The target was a DUF4288 domain-containing protein from Pseudoduganella ginsengisoli: MSLANGFVKPRLPVTLSGLWILSKRRNSWIVGIKTNAKINIVAGEKMEWFAAHIVLRVVFKTQNQSTFPAWENVYLIEAPDEDIALSKAESIGLSLERDGDCSFEWNGQPARWSFCGVRKLISLVSATDPENKPTDGCEVTYASFEFESEKAVEDFVNCEETLARIL

The starting design was an 88-residue minibinder: GVTVELLESTTRKKDGVTTTTSTYRVTNDDGDSLTVVMVRFKSDDDDPDDDRSNVFVYDANGKFILFINIQGGDWDVEDLLRALAALL

Modelled complex:
């Protein structure tokens, strides 16, 4: 659970100082703060699902890093639109940098995770689910590669060391 | 009353921006609660008009119910959390 990036599509009117009072009983929200800031509010009545590819890399706490290990984590995101889904994915990536006791190591060396960005954001649209939730057998995500031989593809499938160009 | 609990917080600095990600639990006297994830981007130019915040609000079951984007830094975190508690 984490947040990033500050864009949003407005769903409610915004006036001079951004103060609005709405009733929950009519699918509305009450927000009572006084500020000169611009406030944009989006209620989550119609949700969509996304797969977000969150990239983290290892940053060693010692000097002169010679290898750059990285993970591509895939997260399922519920959000009302793609812009908010991206903001949610970025906030997740930011929170994954947490190193509460400073004890993380990579191959025995002190290190930390660094959020690099969201590489992909894929909409998971289901024509058969009225809540638009993923169903059995749906494609969640994909990765695209180019290998130099059939052997290289076989090695990849068998989790053996191989080289690929990532597309 | 309303109680507000900070569950976790992380901070990073990158490219002239300090980003703080905080998770709060907001609970009323009836035991109804919200989880609020707040991401604040503070620009190092010291101009509060350049600050940005994203707020994600979840109900007690973890259902995402509300997104708030705030442009500008002249506002109080506790005031927002108390205003959100009125939704309970």
């Amino acid at each position: 659970m984490s947040l990033a990036n500050g864009f949003v599509k407005p769903r409610l009117p915004v006036t001079l100082s951004g103060l609005w009072i709405l009733s929950k009983r009519r699918n509305s929200w009450i927000v009572g703060i006084k500020t000169n800031a611009k406030i944009n509010i989006v209620a989550g009545e119609k949700m969509e699902w996304f797969a977000a590819h969150i990239v983290l890399r290892v940053v060693f706490k010692t000097q002169n890093q010679s290898t750059f290990p990285a993970w591509e984590n895939v997260y399922l995101i519920e959000a009302p639109d793609e812009d908010i889904a991206l903001s949610k994915a970025e906030s997740i990536g930011l929170s994954l940098e947490r190193d509460g006791d400073c004890s993380f190591e990579w191959n025995g060396q002190p290190a930390r995770w660094s959020f690099c960005g969201v590489r992909k954001l894929i909409s998971l649209v289901s024509a058969t689910d009225p809540e638009n939730k993923p169903t059995d057998g749906c494609e969640v995500t994909y990765a695209s590669f180019e290998f130099e031989s059939e052997k290289a593809v076989e090695d990849f499938v068998n989790c053996e060391e191989t080289l690929a160009r990532i597309l | 009353g309303v109680t507000v609990e900070l569950l976790e917080s992380t901070t990073r600095k990158k490219d002239g921006v300090t980003t703080t990600t905080s998770t709060y639990r907001v609970t009323n006297d009836d035991g109804d609660s919200l989880t609020v994830v707040m991401v604040r981007f503070k620009s190092d130019d010291d101009d509060p008009d350049d600050d940005r915040s994203n707020v994600f609000v979840y109900d007690a079951n973890g259902k995402f119910i509300l997104f708030i984007n705030i442009q500008g830094g002249d506002w109080d975190v506790e005031d927002l959390l108390r205003a959100l508690a009125a939704l309970l």

The site had two main parts. The binder's fifth strand paired with the target's K38–G44 segment through backbone hydrogen bonds, while its first four strands faced the target helix spanning I84 to E97, with salt bridges to target E97 and neighboring R98. All structures and binding effects were predicted computationally, not measured. Each candidate was made from, and compared with, the best design so far, called the template.

## Candidate 1: F41Y/F67Y

For predicted binding to the target, F41Y/F67Y was beneficial. Each substitution added a hydroxyl to an aromatic ring. Binder Y41, in strand 3, still only grazed target L94, and Y67, in strand 5, kept its backbone pairing with target V42 and its packing on V42 and I84. The pose shifted, and binder A83 left target G32. These contacts did not explain the gain. Both tyrosines entered the template.

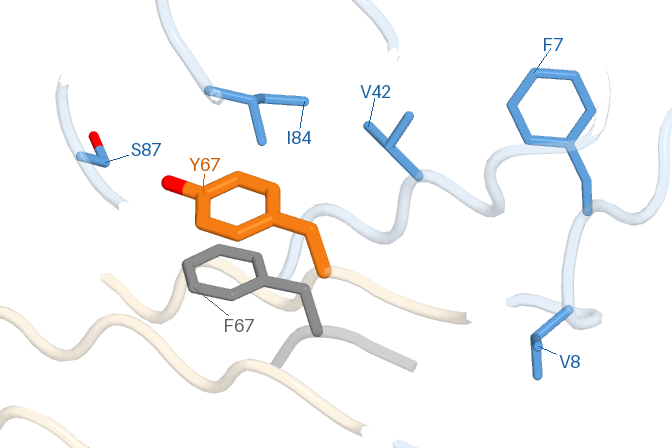
F67Y near target V42, I84 and S87, with the old side chain gray, the new one orange and target residues blue. In every panel, a dashed line is a polar contact in that particular model; the text counts only contacts that most of the models share.

## Candidate 2: T19I/N69H

For the T19I/N69H variant, predicted affinity declined. Binder I19, in strand 2, packed against target L94 as threonine had, and H69, in strand 5, retained the backbone bond to target N40. The pose moved, but no contact change accounted for the decline. The template stayed.

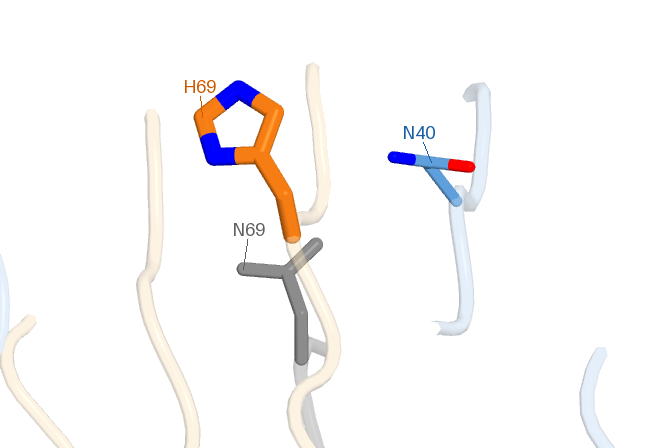
N69H beside target N40.

## Candidate 3: Y41M/Q71D/L80F

Introducing Y41M/Q71D/L80F lowered the computed affinity. Binder M41 gave up the light touch on target L94, D71 preserved the backbone pairing with target K38, and F80, in the helix, gained packing on target I33. Elsewhere, binder T21 lost target S95 and binder F64 lost target I84. Looser contact along the target helix may have outweighed the new packing. None was kept.

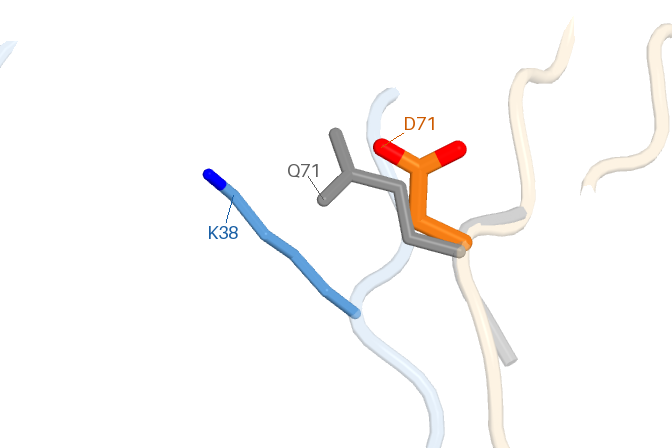
Q71D beside target K38, with the old binder overlaid on the new pose.

## Candidate 4: D49Y/G72K

The predicted binding call for D49Y/G72K was a loss. Both positions lay in binder loops. Y49 lost aspartate's faint contact with target N36, while K72 brushed target K38 as well as A37. In the shifted pose, binder D74 gained a backbone bond to target N36, but binder T21 left target S95. Placing lysine near lysine may have been unfavorable, though this was not tested alone. The template stood.

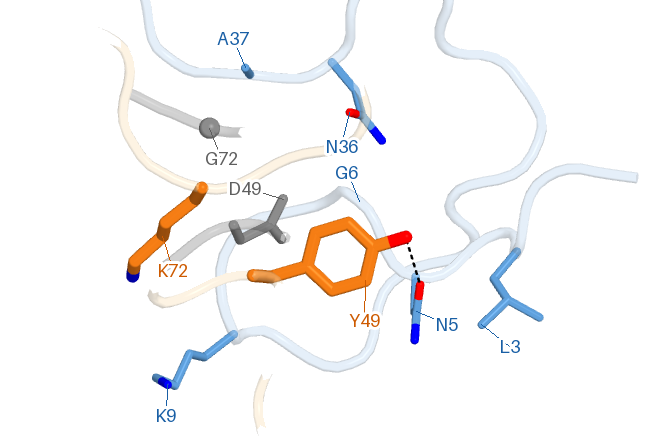
G72K and D49Y with target N36, A37 and nearby residues.

## Candidate 5: D74Q/L80I

As far as modelled binding went, D74Q/L80I was about neutral. Binder loop residue 74 went from grazing target N36 to a backbone hydrogen bond with target T35. I80 lightly touched target I33, where leucine had made no steady contact, and binder D79 packed there too as the pose shifted. These peripheral additions apparently counted for little and were not retained.

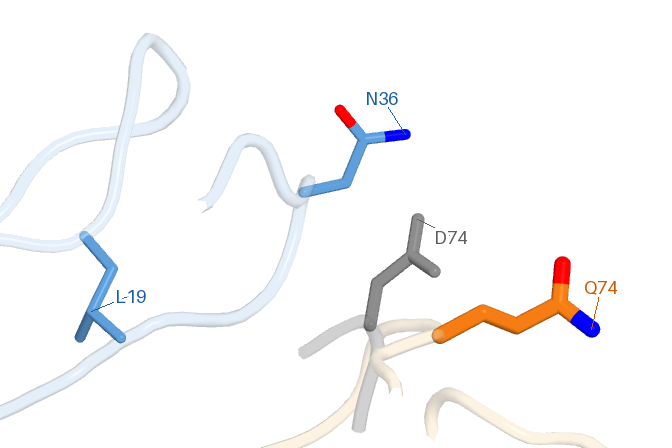
D74Q with target L19 and N36.

## Candidate 6: R12H/L66K/L87A

For R12H/L66K/L87A, predicted affinity fell sharply, and no reliable pose emerged. In the template, binder R12 in strand 1 had packed on target L94 and E97, formed a salt bridge with E97 and hydrogen-bonded to the target F115 backbone. Histidine is shorter and mostly uncharged. Lysine at 66 put a charge where leucine had covered hydrophobic target I41 and A43. Either could explain the collapse, whereas binder L87 had no steady target contact to lose. All three were discarded.

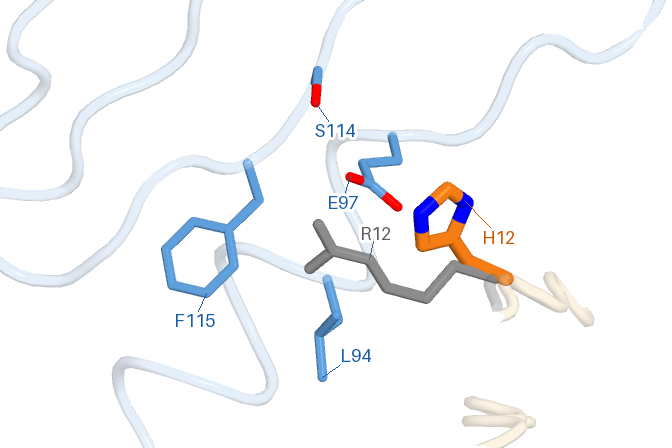
R12H near target L94, E97 and F115, with the variant overlaid on the earlier pose.

## Candidate 7: T21R/N69H/D76E

Introducing T21R/N69H/D76E raised the predicted affinity. In strand 2, binder T21 had packed only on target S95. Arginine packed on target L94 and S95 and hydrogen-bonded to both the side chain and backbone of target S91. H69 kept the pairing with target N40, and loop position 76 still had no steady contact. The pose shifted, and binder Y58 left target K88. Arginine's long stem and polar tip seemed the likeliest source of the gain, although it was not isolated. All three were carried forward.

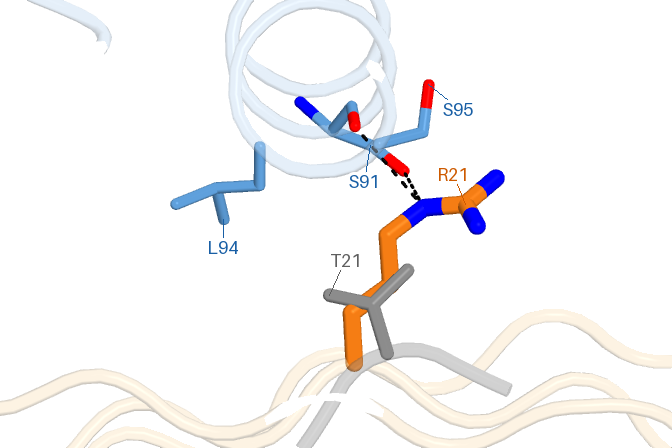
T21R against target S91, L94 and S95.

## Candidate 8: E8R/A86G

The computed call for E8R/A86G was essentially no change. Reversing the charge at binder position 8, in strand 1, removed the salt bridge to target R98, while helix position 86 made no steady contact before or after. Binder F64 traded target I84 for G44, and binder L66 lost target I41 and A43. The contacts did not explain this tolerance, but the salt bridge appeared dispensable. The template was unchanged.

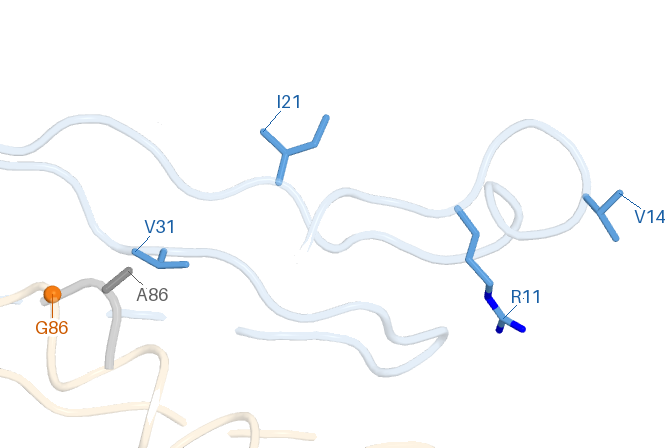
A86G with target R11, V14, I21 and V31.

## Candidate 9: F64L

In terms of predicted binding, F64L was roughly neutral. In the binder loop before strand 5, phenylalanine had packed on target M47 and I84. The smaller leucine held only M47, while binder Y67 gained target S87. An aromatic ring seemed unnecessary here, but the template kept F64.

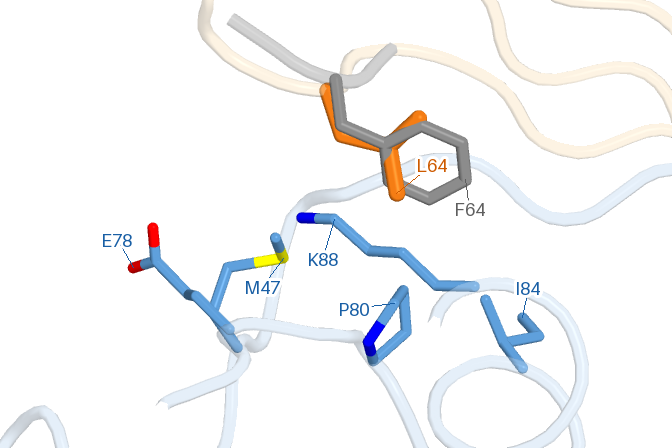
F64L near target M47, I84 and K88.

## Candidate 10: D74G

For the D74G variant, expected affinity held about steady. Binder D74's backbone bond to target T35 gave way to glancing contact with target K34 and T35. As with glutamine earlier, this suggested that the position contributed little. D74 stayed.

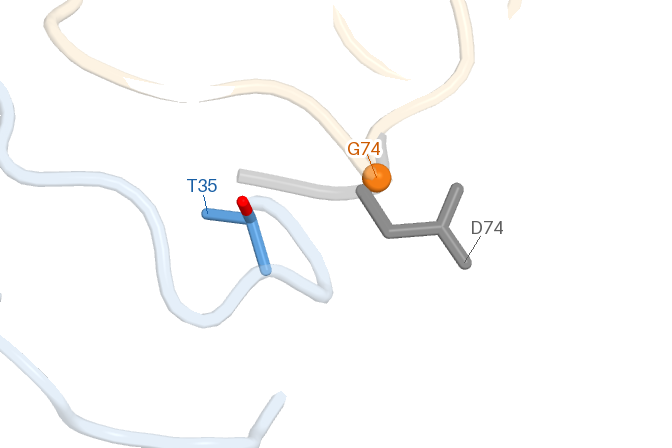
D74G beside target T35.

## Candidate 11: L66M

Introducing L66M increased the modelled affinity. In strand 5, binder L66 had packed on target W29, I41 and A43, and methionine kept only the latter two. Binder I65 also lost its backbone bond to target G44, and binder L87 left target W29. A flexible, unbranched side chain might fit this hydrophobic patch more comfortably, but the contacts alone did not account for the gain. M66 joined the template.

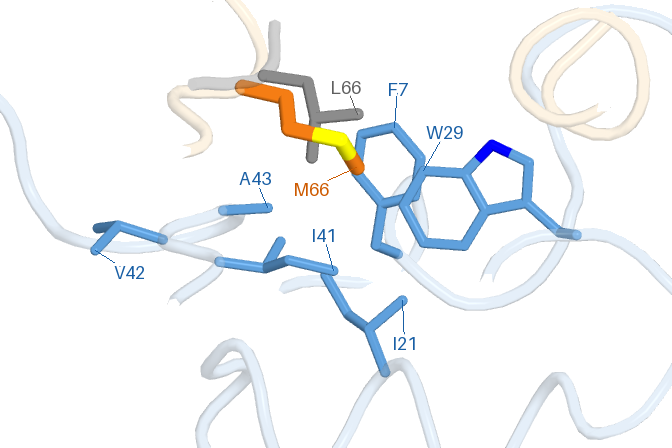
L66M near target W29, I41 and A43.

## Candidate 12: F64Y/L84I

The predicted call for F64Y/L84I was a loss. Binder F64 had packed on target M47, I84 and K88. In a shifted pose, tyrosine kept M47 but exchanged the two helix residues for target P80. Binder helix position 84 had no steady contact either way. Since leucine at 64 had been tolerated without touching target I84, the added hydroxyl or the change in the binder's helix was a likelier cause than that lost contact. Neither was adopted.

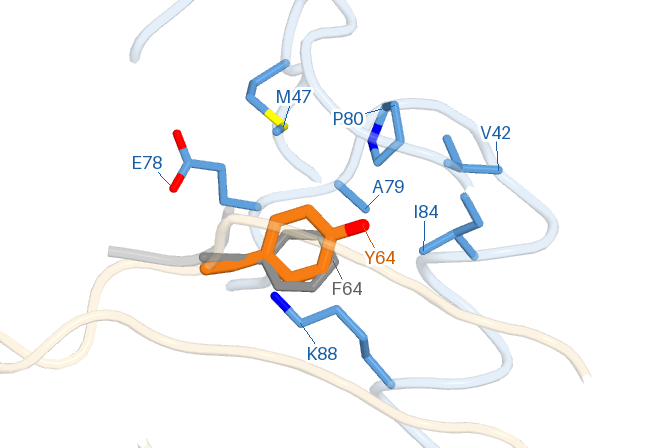
F64Y among target M47, P80, I84 and K88.

## Candidate 13: R12S

As far as computed binding went, R12S was detrimental. Serine only skimmed target L94 and E97, losing arginine's packing on L94, its salt bridge to E97 and its hydrogen bond to the target F115 backbone. This single substitution showed that R12 mattered in the model, probably through both reach and charge. R12 was retained.

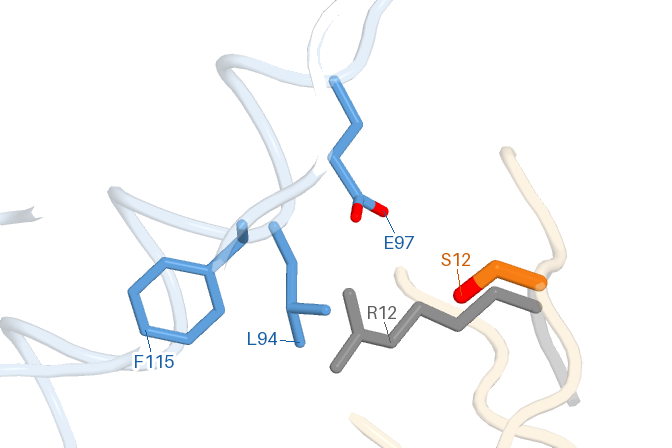
R12S near target L94, E97 and F115.

## Candidate 14: R21T/M66L

For R21T/M66L, which restored two starting residues, predicted affinity dropped. Binder T21 lost the hydrogen bonds to target S91 and only grazed S91, L94 and S95, while L66 still packed on target I41 and A43. As the pose shifted, binder T19 left target L94, although binder R12 gained packing on target E97 and binder I65 paired again with target G44. The result agreed with the earlier gains without separating the two positions. R21 and M66 remained.

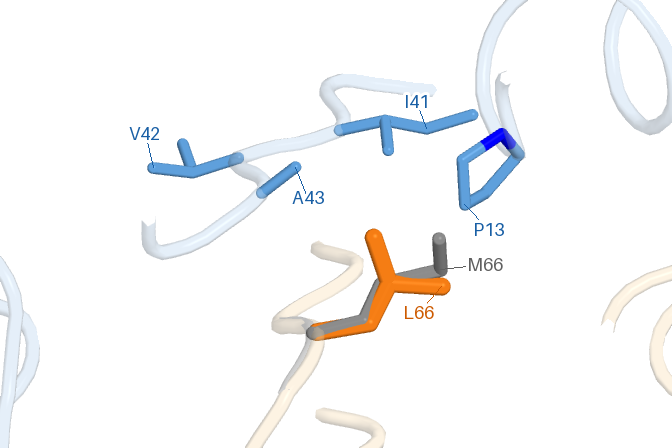
M66L near target I41 and A43, with the old binder overlaid on the new pose.

## Candidate 15: R21I/N54L/Q71V

Introducing R21I/N54L/Q71V greatly lowered the predicted affinity and left no trustworthy pose. All three replaced polar binder residues with hydrophobic ones. Isoleucine could not supply R21's hydrogen bonds to target S91, a plausible part of the cost. N54, in strand 4, had only brushed target S87, and Q71 had paired with target K38 through its backbone. Their separate effects were unresolved, and none was kept.

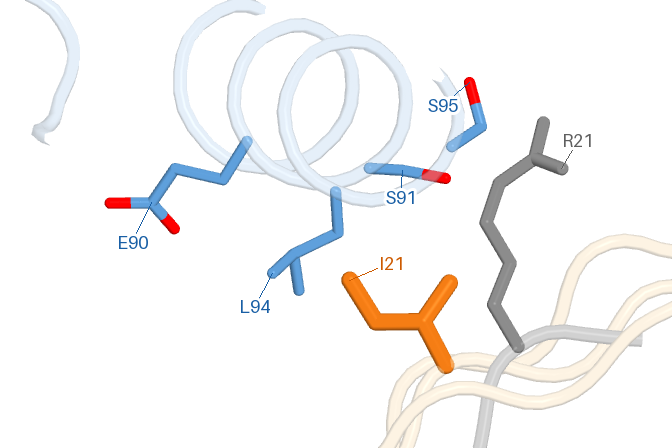
R21I facing target E90, S91, L94 and S95.

## The final design

Candidate 11 was the best overall, carrying T21R/F41Y/L66M/F67Y/N69H/D76E. It had a confidently modelled interface and was predicted to bind far better than the starting design.

Its sequence was: GVTVELLESTTRKKDGVTTTRSTYRVTNDDGDSLTVVMVRYKSDDDDPDDDRSNVFVYDANGKFIMYIHIQGGDWEVEDLLRALAALL

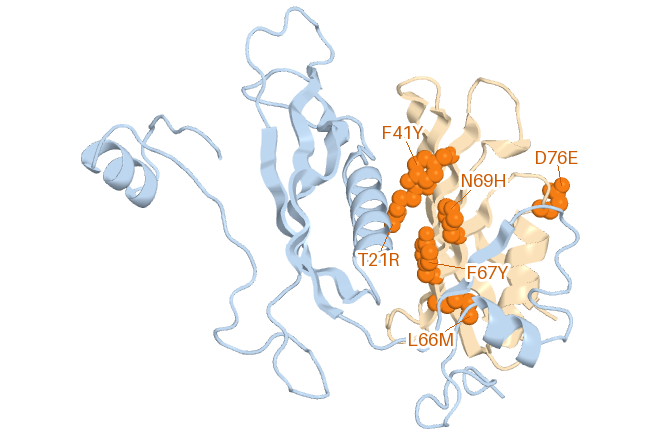
The final complex, with the target pale blue, the binder pale orange and side chains that differ from the start as orange spheres.

## What the predictions favored

The predictions favored a binder that paired a strand with the target while gripping the nearby helix. Binder Y67, H69 and Q71 made backbone bonds to target V42, N40 and K38, supported by hydrophobic side chains: M66 on target I41 and A43, Y67 on V42 and I84, I68 on I41, and I70 on I39. Methionine was preferred to leucine at 66, and either phenylalanine or leucine suited position 64 beside target M47.

Along the target helix, long, positively charged hydrogen-bond donors were favored. Binder R12 reached target E97 and the F115 backbone, R21 reached target S91, and both packed on target L94. Binder V39 and F56 added packing around target S87–S91. The E8 salt bridge and position 74 appeared forgiving.

The clearest change to avoid was shortening R12. Replacing R21, putting a charge at 66 and using tyrosine at 64 also looked unfavorable, though each was tested only alongside other substitutions.